# Tuning a nanobody against a bacterial dehydratase

The target was a putative pterin-4-alpha-carbinolamine dehydratase from bacteria.

Target sequence: MAVLSEKEIKEKLKHLEGWQLKGNEIYKTYKHKTFKDAIAFVNTVSDLAEEANHHPDFLIQYNKVTLTLSTHSQGGVTDNDITLAKKIDKAK

Starting nanobody, numbered sequentially along the chain: EVQLVESGGGLVQPGGSLRLSCAASGFTSFYYTVIGWVRRAPGKGEELVAYIRVYSGETWYADSVKGRFTISADISKNTAYLQMNSLRVEDTAVYYCARAALATRDVDGYLYWGQGTLVTVSS

A model of the two together, with the target as the first chain:
């Protein structure tokens, strides 16, 4: 799995809503109506991540969940990150 | 491995009743989930007929089944149910149990699906 260039990442992110590139990572913040909705989202993302054997960083701030994806073993964003981001967007 | 297994389908006469079950396994949390029932009638697309937000008890029903179908969940058994009363021939379909992260009326928001159970309503 090859690290994507900044240009490649930006092109692929055009097909995703709200995912942003920062350094060698992509991230998105999901806002929910309640804390329990946020936890429900986190639990579903956890199951998606286990299935993909690829895990985001989670930052949970009450009803906001920020997910950050990178392929640390490759030192940047790969298609694994983009594919998981697409699956997570379907969970919203 | 996330799995949903439906049971309870069969042949029933118009006006009859059936209860479908959806046994969930492999979930990080059954409590923090949304379970829906989707049906596919012969030659037709998918129709979400009901969902339940397990952690709140919130339910929703499609107009086609409102007043006749009841969705529920038993957290201790990791199982959701669809009680179908006053069945009509047009309710004939394969019924799928499905899971979403958040409550949604959009079938595309259901990420995990069972294999389906056939319900046939005929004389």
């Amino acid at each position: 799995m090859a690290v994507l260039s900044e240009k490649e990442i930006k092109e692929k992110l055009k097909h995703l809503e709200g995912w942003q590139l920062k350094g060698n990572e992509i991230y998105k913040t999901y806002k929910h109506k309640t804390f329990k909705d946020a936890i429900a989202f986190v639990n579903t993302v956890s199951d998606l991540a286990e299935e993909a054997n690829h895990h985001p960083d989670f930052l949970i701030q009450y009803n906001k969940v920020t997910l950050t994806l990178s392929t640390h073993s490759q030192g940047g964003v790969t298609d694994n990150d983009i594919t998981l981001a697409k699956k997570i967007d379907k969970a919203k | 491995e996330v799995q949903l297994v439906e049971s309870g389908g069969g042949l029933v006469q118009p006006g009859g009743s059936l209860r479908l079950s959806c046994a969930a396994s492999g979930f990080t949390s059954f409590y923090y989930t949304v379970i829906g029932w989707v049906r596919r009638a012969p030659g037709k697309g998918e129709e979400l007929v009901a969902y339940i937000r397990v952690y709140s008890g919130e339910t929703w029903y499609a107009d086609s089944v409102k007043g006749r179908f009841t969705i529920s969940a038993d957290i201790s058994k990791n199982t959701a149910y669809l009680q179908m009363n006053s069945l009509r021939v047009e309710d004939t379909a394969v019924y799928y149990c499905a899971r979403a992260a958040l409550a949604t009326r959009d079938v595309d928001g259901y990420l995990y699906w069972g294999q389906g159970t056939l319900v046939t309503v005929s004389s």

All structures and effects described here are computational predictions, and none was tested in the laboratory.

## 1. Leucine 111 to histidine

The nanobody's Leu111, in the CDR3 loop, rested against Lys90 and Ala91 on a target helix. Replacing it with histidine was predicted to destabilize the complex severely. No reliable binding arrangement emerged, so the new contacts were unknown, but a polar ring may be a poor substitute for leucine's nonpolar branches. The starting design remained the current lead.

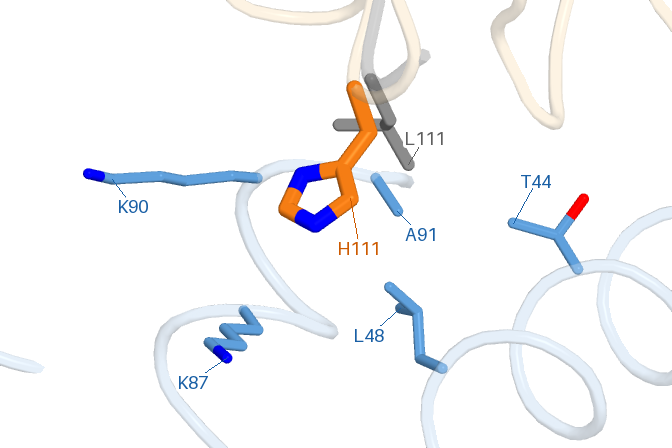
Leucine 111 (gray) to histidine (orange), with target residues including Lys90 and Ala91 in blue. In every panel, a dashed line is a polar contact in that particular model; the text follows the consensus of the predictions, so the two can differ.

## 2. Leucine 102 to aspartate

This variant put aspartate in place of CDR3's Leu102, which touched the target's His32, Asp37 and Lys92. It was predicted to bind more weakly and was dropped. Its placement on the target was uncertain, though a negative charge beside the target's Asp37 would plausibly be repelled.

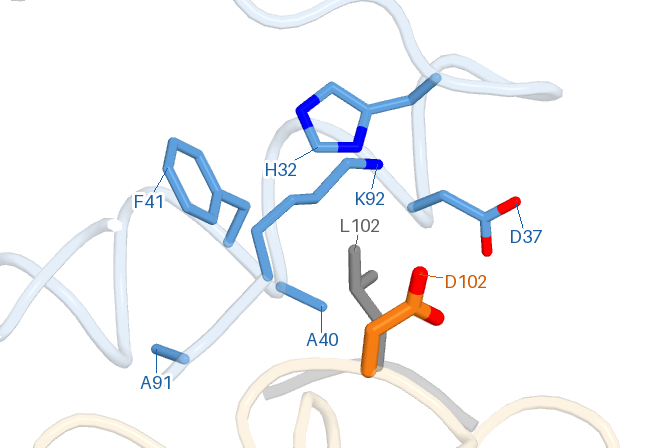
Leucine 102 to aspartate, with target residues including His32, Asp37 and Lys92.

## 3. Tyrosine 112 to phenylalanine

Tyr112 in CDR3 only grazed the target's Asp47, Leu48 and Glu51. Removing its hydroxyl to give phenylalanine left predicted binding essentially unchanged, and tyrosine stayed. The new ring settled against Asp47 and Leu48, while other contacts were both gained and lost. The hydroxyl seemed dispensable in this setting.

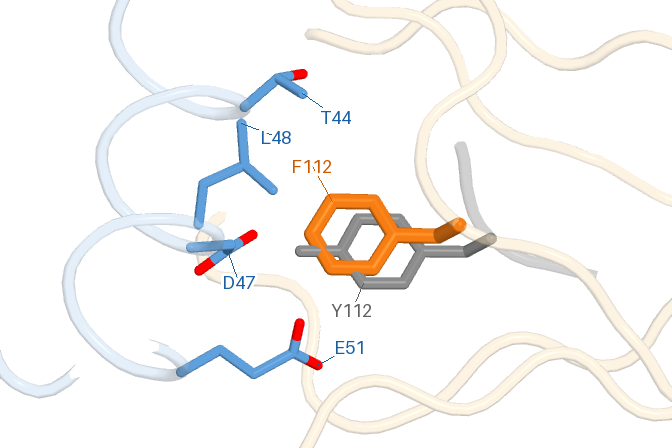
Tyrosine 112 to phenylalanine, beside the target's Thr44, Asp47, Leu48 and Glu51.

## 4. Serine 29 to tyrosine

In CDR1, Ser29 lay against the target's Asn43. With tyrosine there, the nanobody was predicted to bind far more weakly, and the substitution was discarded. There was no dependable structure to inspect, but the large ring may not have fitted where serine did.

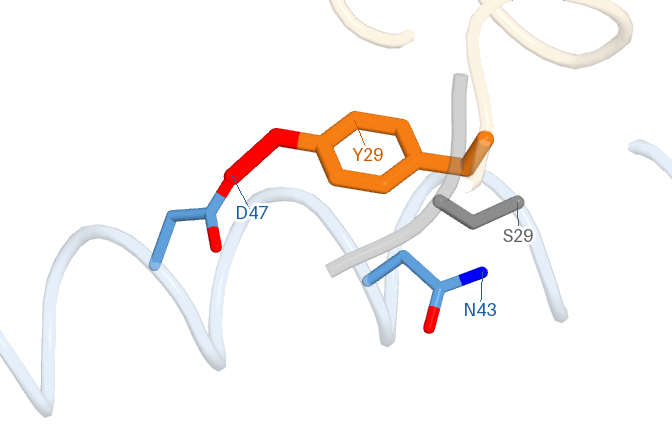
Serine 29 to tyrosine, near the target's Asn43 and Asp47.

## 5. Arginine 53 to lysine

Arg53 in CDR2 formed a salt bridge with the target's Asp37. Exchanging it for lysine was predicted to stabilize the complex, and this variant became the current lead.

Lysine kept the salt bridge. The nanobody's Tyr55, Arg99 and Ala101 gained packing against the target's Asp37, Thr44 and Phe41, respectively, while its Ser29 and Leu102 lost some contact. Lysine's smaller charged tip may have let neighboring residues settle better, although similar shifts brought no benefit in variant 3.

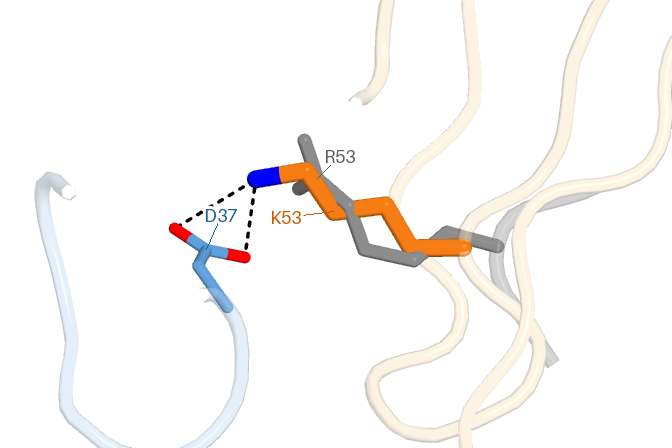
Arginine 53 to lysine, with the target's Asp37.

## 6. Leucine 111 to tyrosine

In the current lead, Leu111 leaned on the target's Lys90. Tyrosine at this position was predicted to weaken binding greatly, so leucine stayed. The variant could not be placed with confidence. Like histidine, tyrosine has a flat ring and a polar group, and either feature might suit this spot poorly.

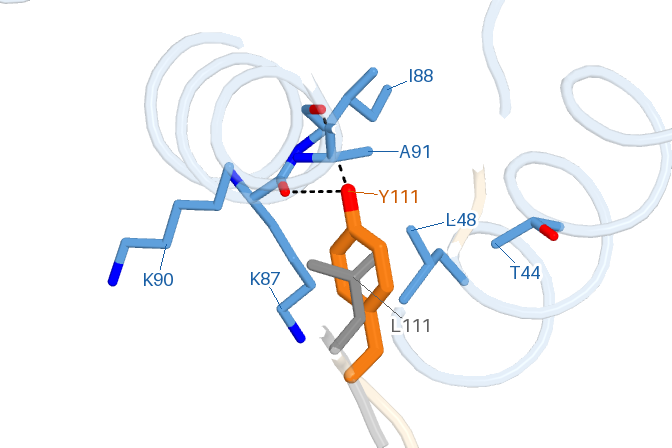
Leucine 111 to tyrosine, among target residues including Leu48, Lys90 and Ala91.

## 7. Tyrosine 32 to asparagine

CDR1's Tyr32 lay across a target helix, touching Lys36, Ile39, Ala40 and Asn43. Changing it to asparagine was predicted to destabilize the complex, and the change was not kept. The shorter side chain still reached Ala40 and Asn43 but lost Lys36 and Ile39, suggesting that the ring's broad coverage mattered.

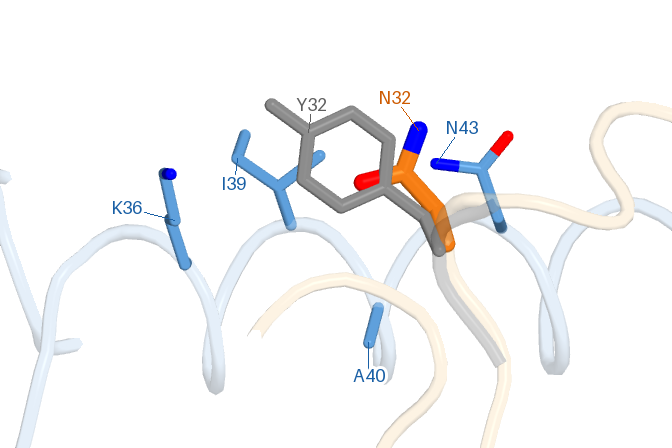
Tyrosine 32 to asparagine, with the target's Lys36, Ile39, Ala40 and Asn43.

## 8. Alanine 101 to serine

Ala101 in CDR3 sat among the target's Phe41, Thr44 and Ala91, and serine added a hydroxyl there. This variant was predicted to bind more weakly and was set aside.

Serine kept those contacts and added a hydrogen bond to the backbone of Ala91, but the nanobody's Arg99 and Leu102 lost packing against Thr44 and Ala91, respectively. The new bond probably did not repay that loss and the cost of taking a hydroxyl out of water.

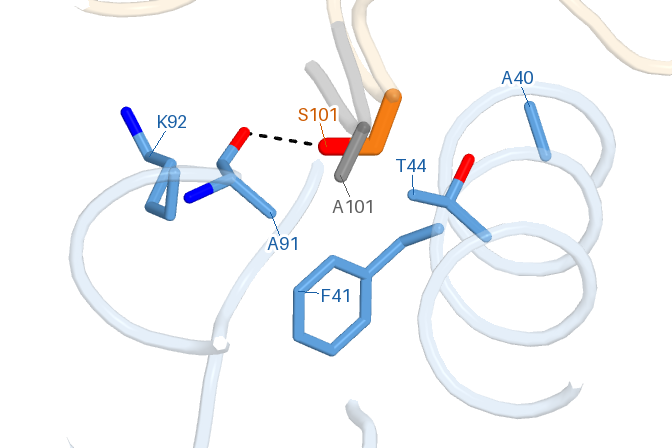
Alanine 101 to serine, with target residues including Phe41, Thr44 and Ala91.

## 9. Tyrosine 112 to leucine

The current lead's Tyr112 touched the target's Leu48 and Glu51, hydrogen bonding to Glu51 and to the Leu48 backbone. Leucine in its place was predicted to destabilize the complex, so tyrosine was retained. Leucine made no lasting contact, and the nanobody's Leu102 slipped from the target's Ala91. Hydrophobicity alone seemed insufficient without a ring's reach.

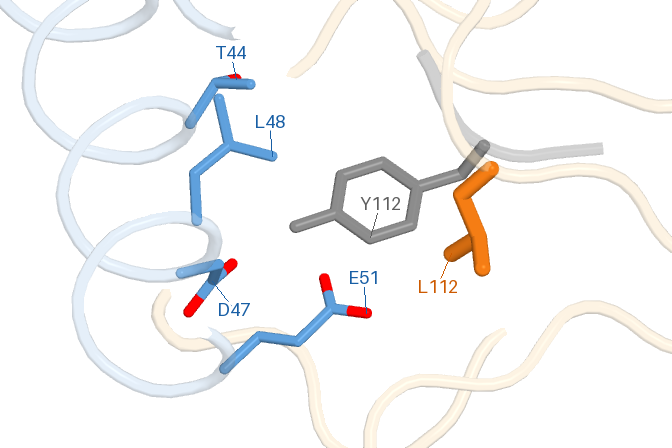
Tyrosine 112 to leucine, near the target's Thr44, Asp47, Leu48 and Glu51.

## 10. Leucine 111 to asparagine

Asparagine replaced the nanobody's Leu111, which contacted the target's Lys90. Much weaker binding was predicted, with no trustworthy bound structure, and the current lead stood. Asparagine is close to leucine in size, so bulk alone could not explain the losses here. Added polarity, shared with histidine and tyrosine, was the likelier cause.

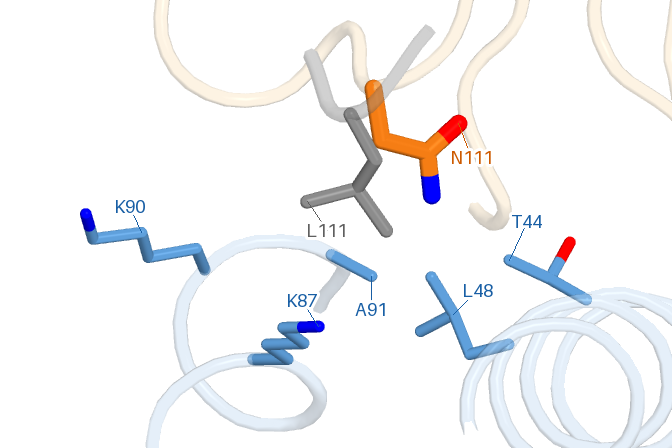
Leucine 111 to asparagine, with target residues including Leu48, Lys90 and Ala91.

## 11. Tyrosine 55 to aspartate

Tyr55 in CDR2 covered the target's Lys36, Asp37 and Ala40 and hydrogen bonded to Asp37. Aspartate here was predicted to destabilize the complex sharply and was rejected. The resulting geometry was uncertain, but the substitution probably both removed the ring's packing and set a negative charge against Asp37.

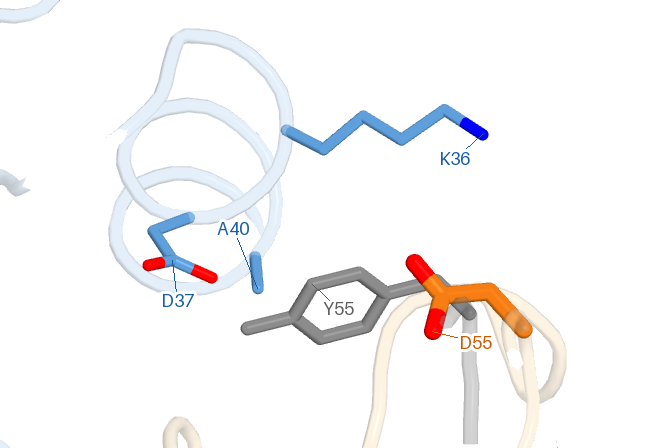
Tyrosine 55 to aspartate, beside the target's Lys36, Asp37 and Ala40.

## 12. Aspartate 106 to glutamate

CDR3's Asp106, which merely brushed the target's Lys92, was lengthened to glutamate. The predicted stability of the complex hardly moved, and aspartate stayed. Glutamate found no consistent partner, as might be expected at the fringe of an interface.

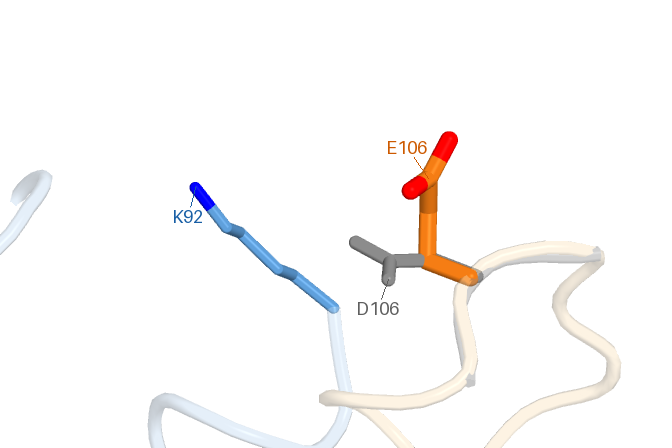
Aspartate 106 to glutamate, with the target's Lys92.

## 13. Serine 29 to asparagine

Ser29 of the current lead made only glancing contact with the target's Asn43. The asparagine variant was predicted to bind more weakly and went no further. The new side chain also just skimmed Asn43, while the nanobody's Leu102 lost touch with the target's Ala91. The extra bulk may have disturbed the fit without adding a useful interaction.

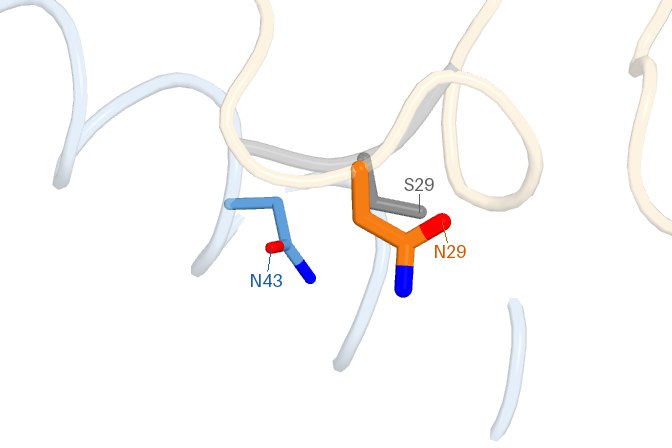
Serine 29 to asparagine, near the target's Asn43.

## 14. Arginine 99 to glutamine

Arg99 in CDR3 pressed against the target's Thr44, hydrogen bonded to it, and formed a salt bridge with the target's Asp47. With neutral glutamine there, the nanobody was predicted to bind more tightly. This became the current lead, carrying Lys53 and Gln99.

Glutamine kept only the hydrogen bond to Thr44. In CDR1, however, Thr28 gained a hydrogen bond to the target's Ser46, and both Thr28 and Ser29 closed on the target's Asn43. The nanobody's Leu102 lost some packing, and its Tyr112 lost the bond to the target's Leu48 backbone. A shorter residue may have let CDR1 sit closer, outweighing even a lost salt bridge.

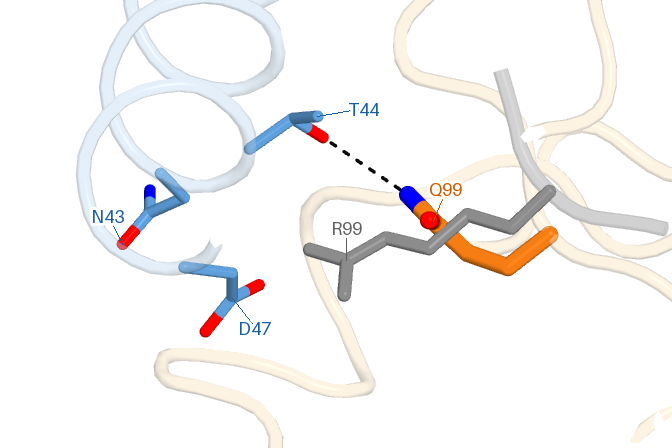
Arginine 99 to glutamine, with the target's Asn43, Thr44 and Asp47.

## 15. Serine 29 to glutamine

The nanobody's Ser29, once more resting on the target's Asn43, was changed to glutamine. This was predicted to destabilize the complex greatly, and serine was kept. Glutamine still touched Asn43, but neighboring Thr28 no longer did, and the nanobody's Tyr112 lost a hydrogen bond to the backbone of the target's Asp47. The longer side chain may have nudged the nanobody off the helix.

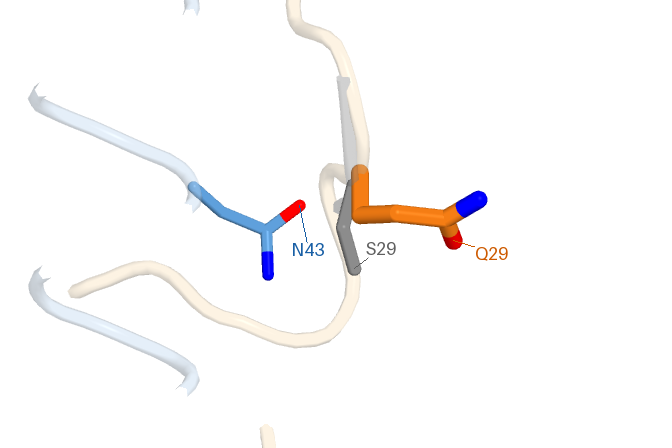
Serine 29 to glutamine, beside the target's Asn43.

## 16. Serine 29 to asparagine

Asparagine again replaced Ser29 opposite the target's Asn43, now in a nanobody carrying Gln99. This time it was predicted to bind far more weakly, and the current lead was unchanged. Asn29 scarcely reached Asn43, and adjacent Thr28 lost its contact there. The penalty perhaps exceeded that in variant 13 because a closer-fitting CDR1 had more to lose.

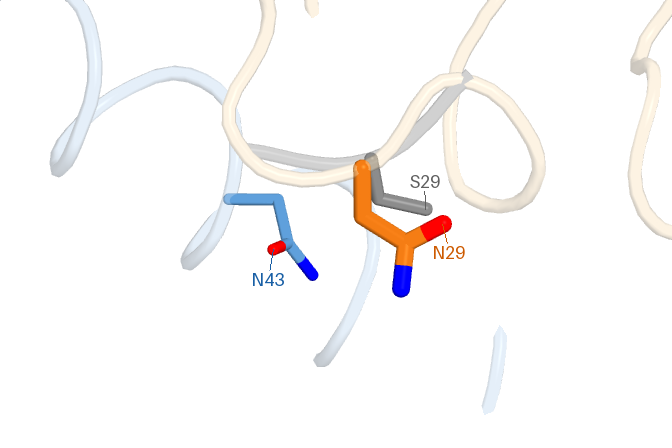
Serine 29 to asparagine, with the target's Asn43.

## 17. Glycine 109 to arginine

Gly109 in CDR3 had only faint contact with the target's Lys90. Substituting arginine was predicted to stabilize the complex, and Arg109 joined Lys53 and Gln99 in the current lead.

Arginine hydrogen bonded to the backbone of the target's Asp89 and lay against the target's Lys92. That brought positive charges close together, but the added contacts apparently outweighed the repulsion.

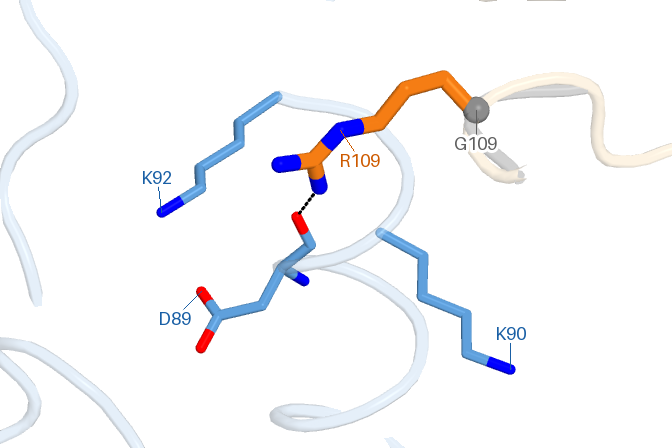
Glycine 109 to arginine, near the target's Asp89, Lys90 and Lys92.

## 18. Tyrosine 112 to asparagine

The nanobody's Tyr112 now lay on the target's Asp47 and Leu48, hydrogen bonding to Glu51 and the Asp47 backbone. Much weaker binding was predicted with asparagine, which was not adopted. It held no steady contact, and CDR1 lost packing against the target's Asn43 and Ser46, although its Tyr31 gained a hydrogen bond to the target's Lys36. As with leucine, the missing ring was the probable cause.

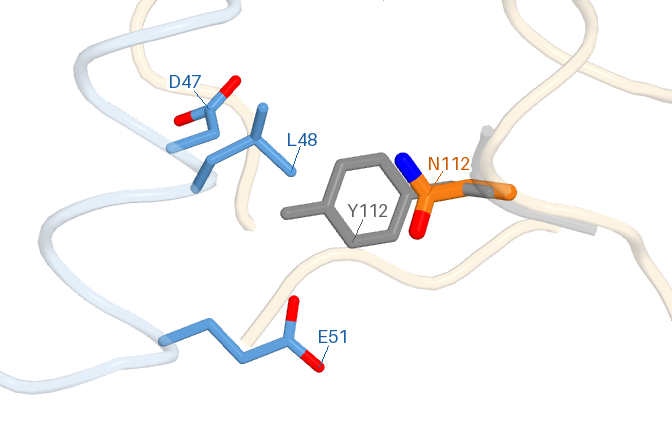
Tyrosine 112 to asparagine, with the target's Asp47, Leu48 and Glu51.

## 19. Tyrosine 32 to phenylalanine

Phenylalanine replaced CDR1's Tyr32, which touched the target's Lys36, Ile39 and Ala40. The variant was predicted to bind about as tightly as the current lead, which kept tyrosine. The same contacts survived. Together with the asparagine result, this suggested that the ring mattered more than the hydroxyl.

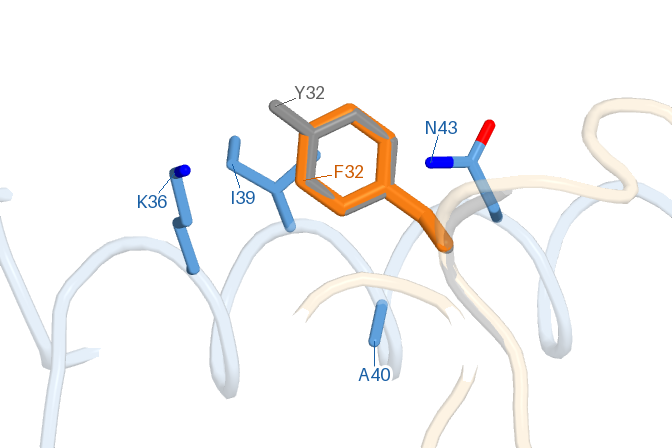
Tyrosine 32 to phenylalanine, beside the target's Lys36, Ile39, Ala40 and Asn43.

## The resulting design

The best design combined arginine 53 to lysine, arginine 99 to glutamine and glycine 109 to arginine. It was predicted to bind far more tightly than the starting nanobody, and its interface was modelled with confidence.

Final sequence: EVQLVESGGGLVQPGGSLRLSCAASGFTSFYYTVIGWVRRAPGKGEELVAYIKVYSGETWYADSVKGRFTISADISKNTAYLQMNSLRVEDTAVYYCAQAALATRDVDRYLYWGQGTLVTVSS

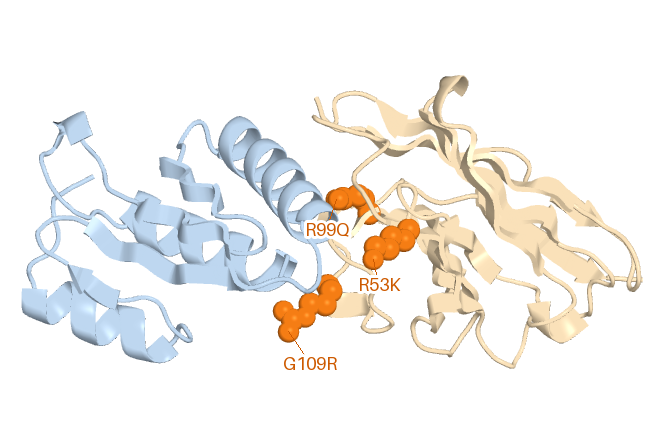
The whole final complex, with the target in pale blue, the nanobody in pale orange and its substituted side chains as orange spheres.

## What this target wants from a binder

The predictions favored aromatic rings along the target helix running from Lys36 to Glu51, at nanobody positions 32, 55 and 112. Phenylalanine matched tyrosine where it was tried, at 32 and 112, while every nonaromatic replacement fared worse. On the same helix, they favored lysine at 53 opposite the target's Asp37 and glutamine at 99 opposite its Thr44. Small serine was preferred at 29, probably leaving room for the nanobody's Thr28 to engage the target's Asn43, Ser46 and Asp47.

Toward the target's C-terminus, the predictions favored nonpolar side chains at the nanobody's Ala101, Leu102 and especially Leu111, with arginine at 109 reaching the backbone of the target's Asp89.

They disfavored acidic residues at 55 and 102 near the target's Asp37, added polarity at 101 and 111, and added bulk at 29. The fit of the whole interface seemed to matter more than any single bond, since one variant gained a hydrogen bond yet was predicted to bind more weakly, and another gave up a salt bridge yet was predicted to bind more tightly.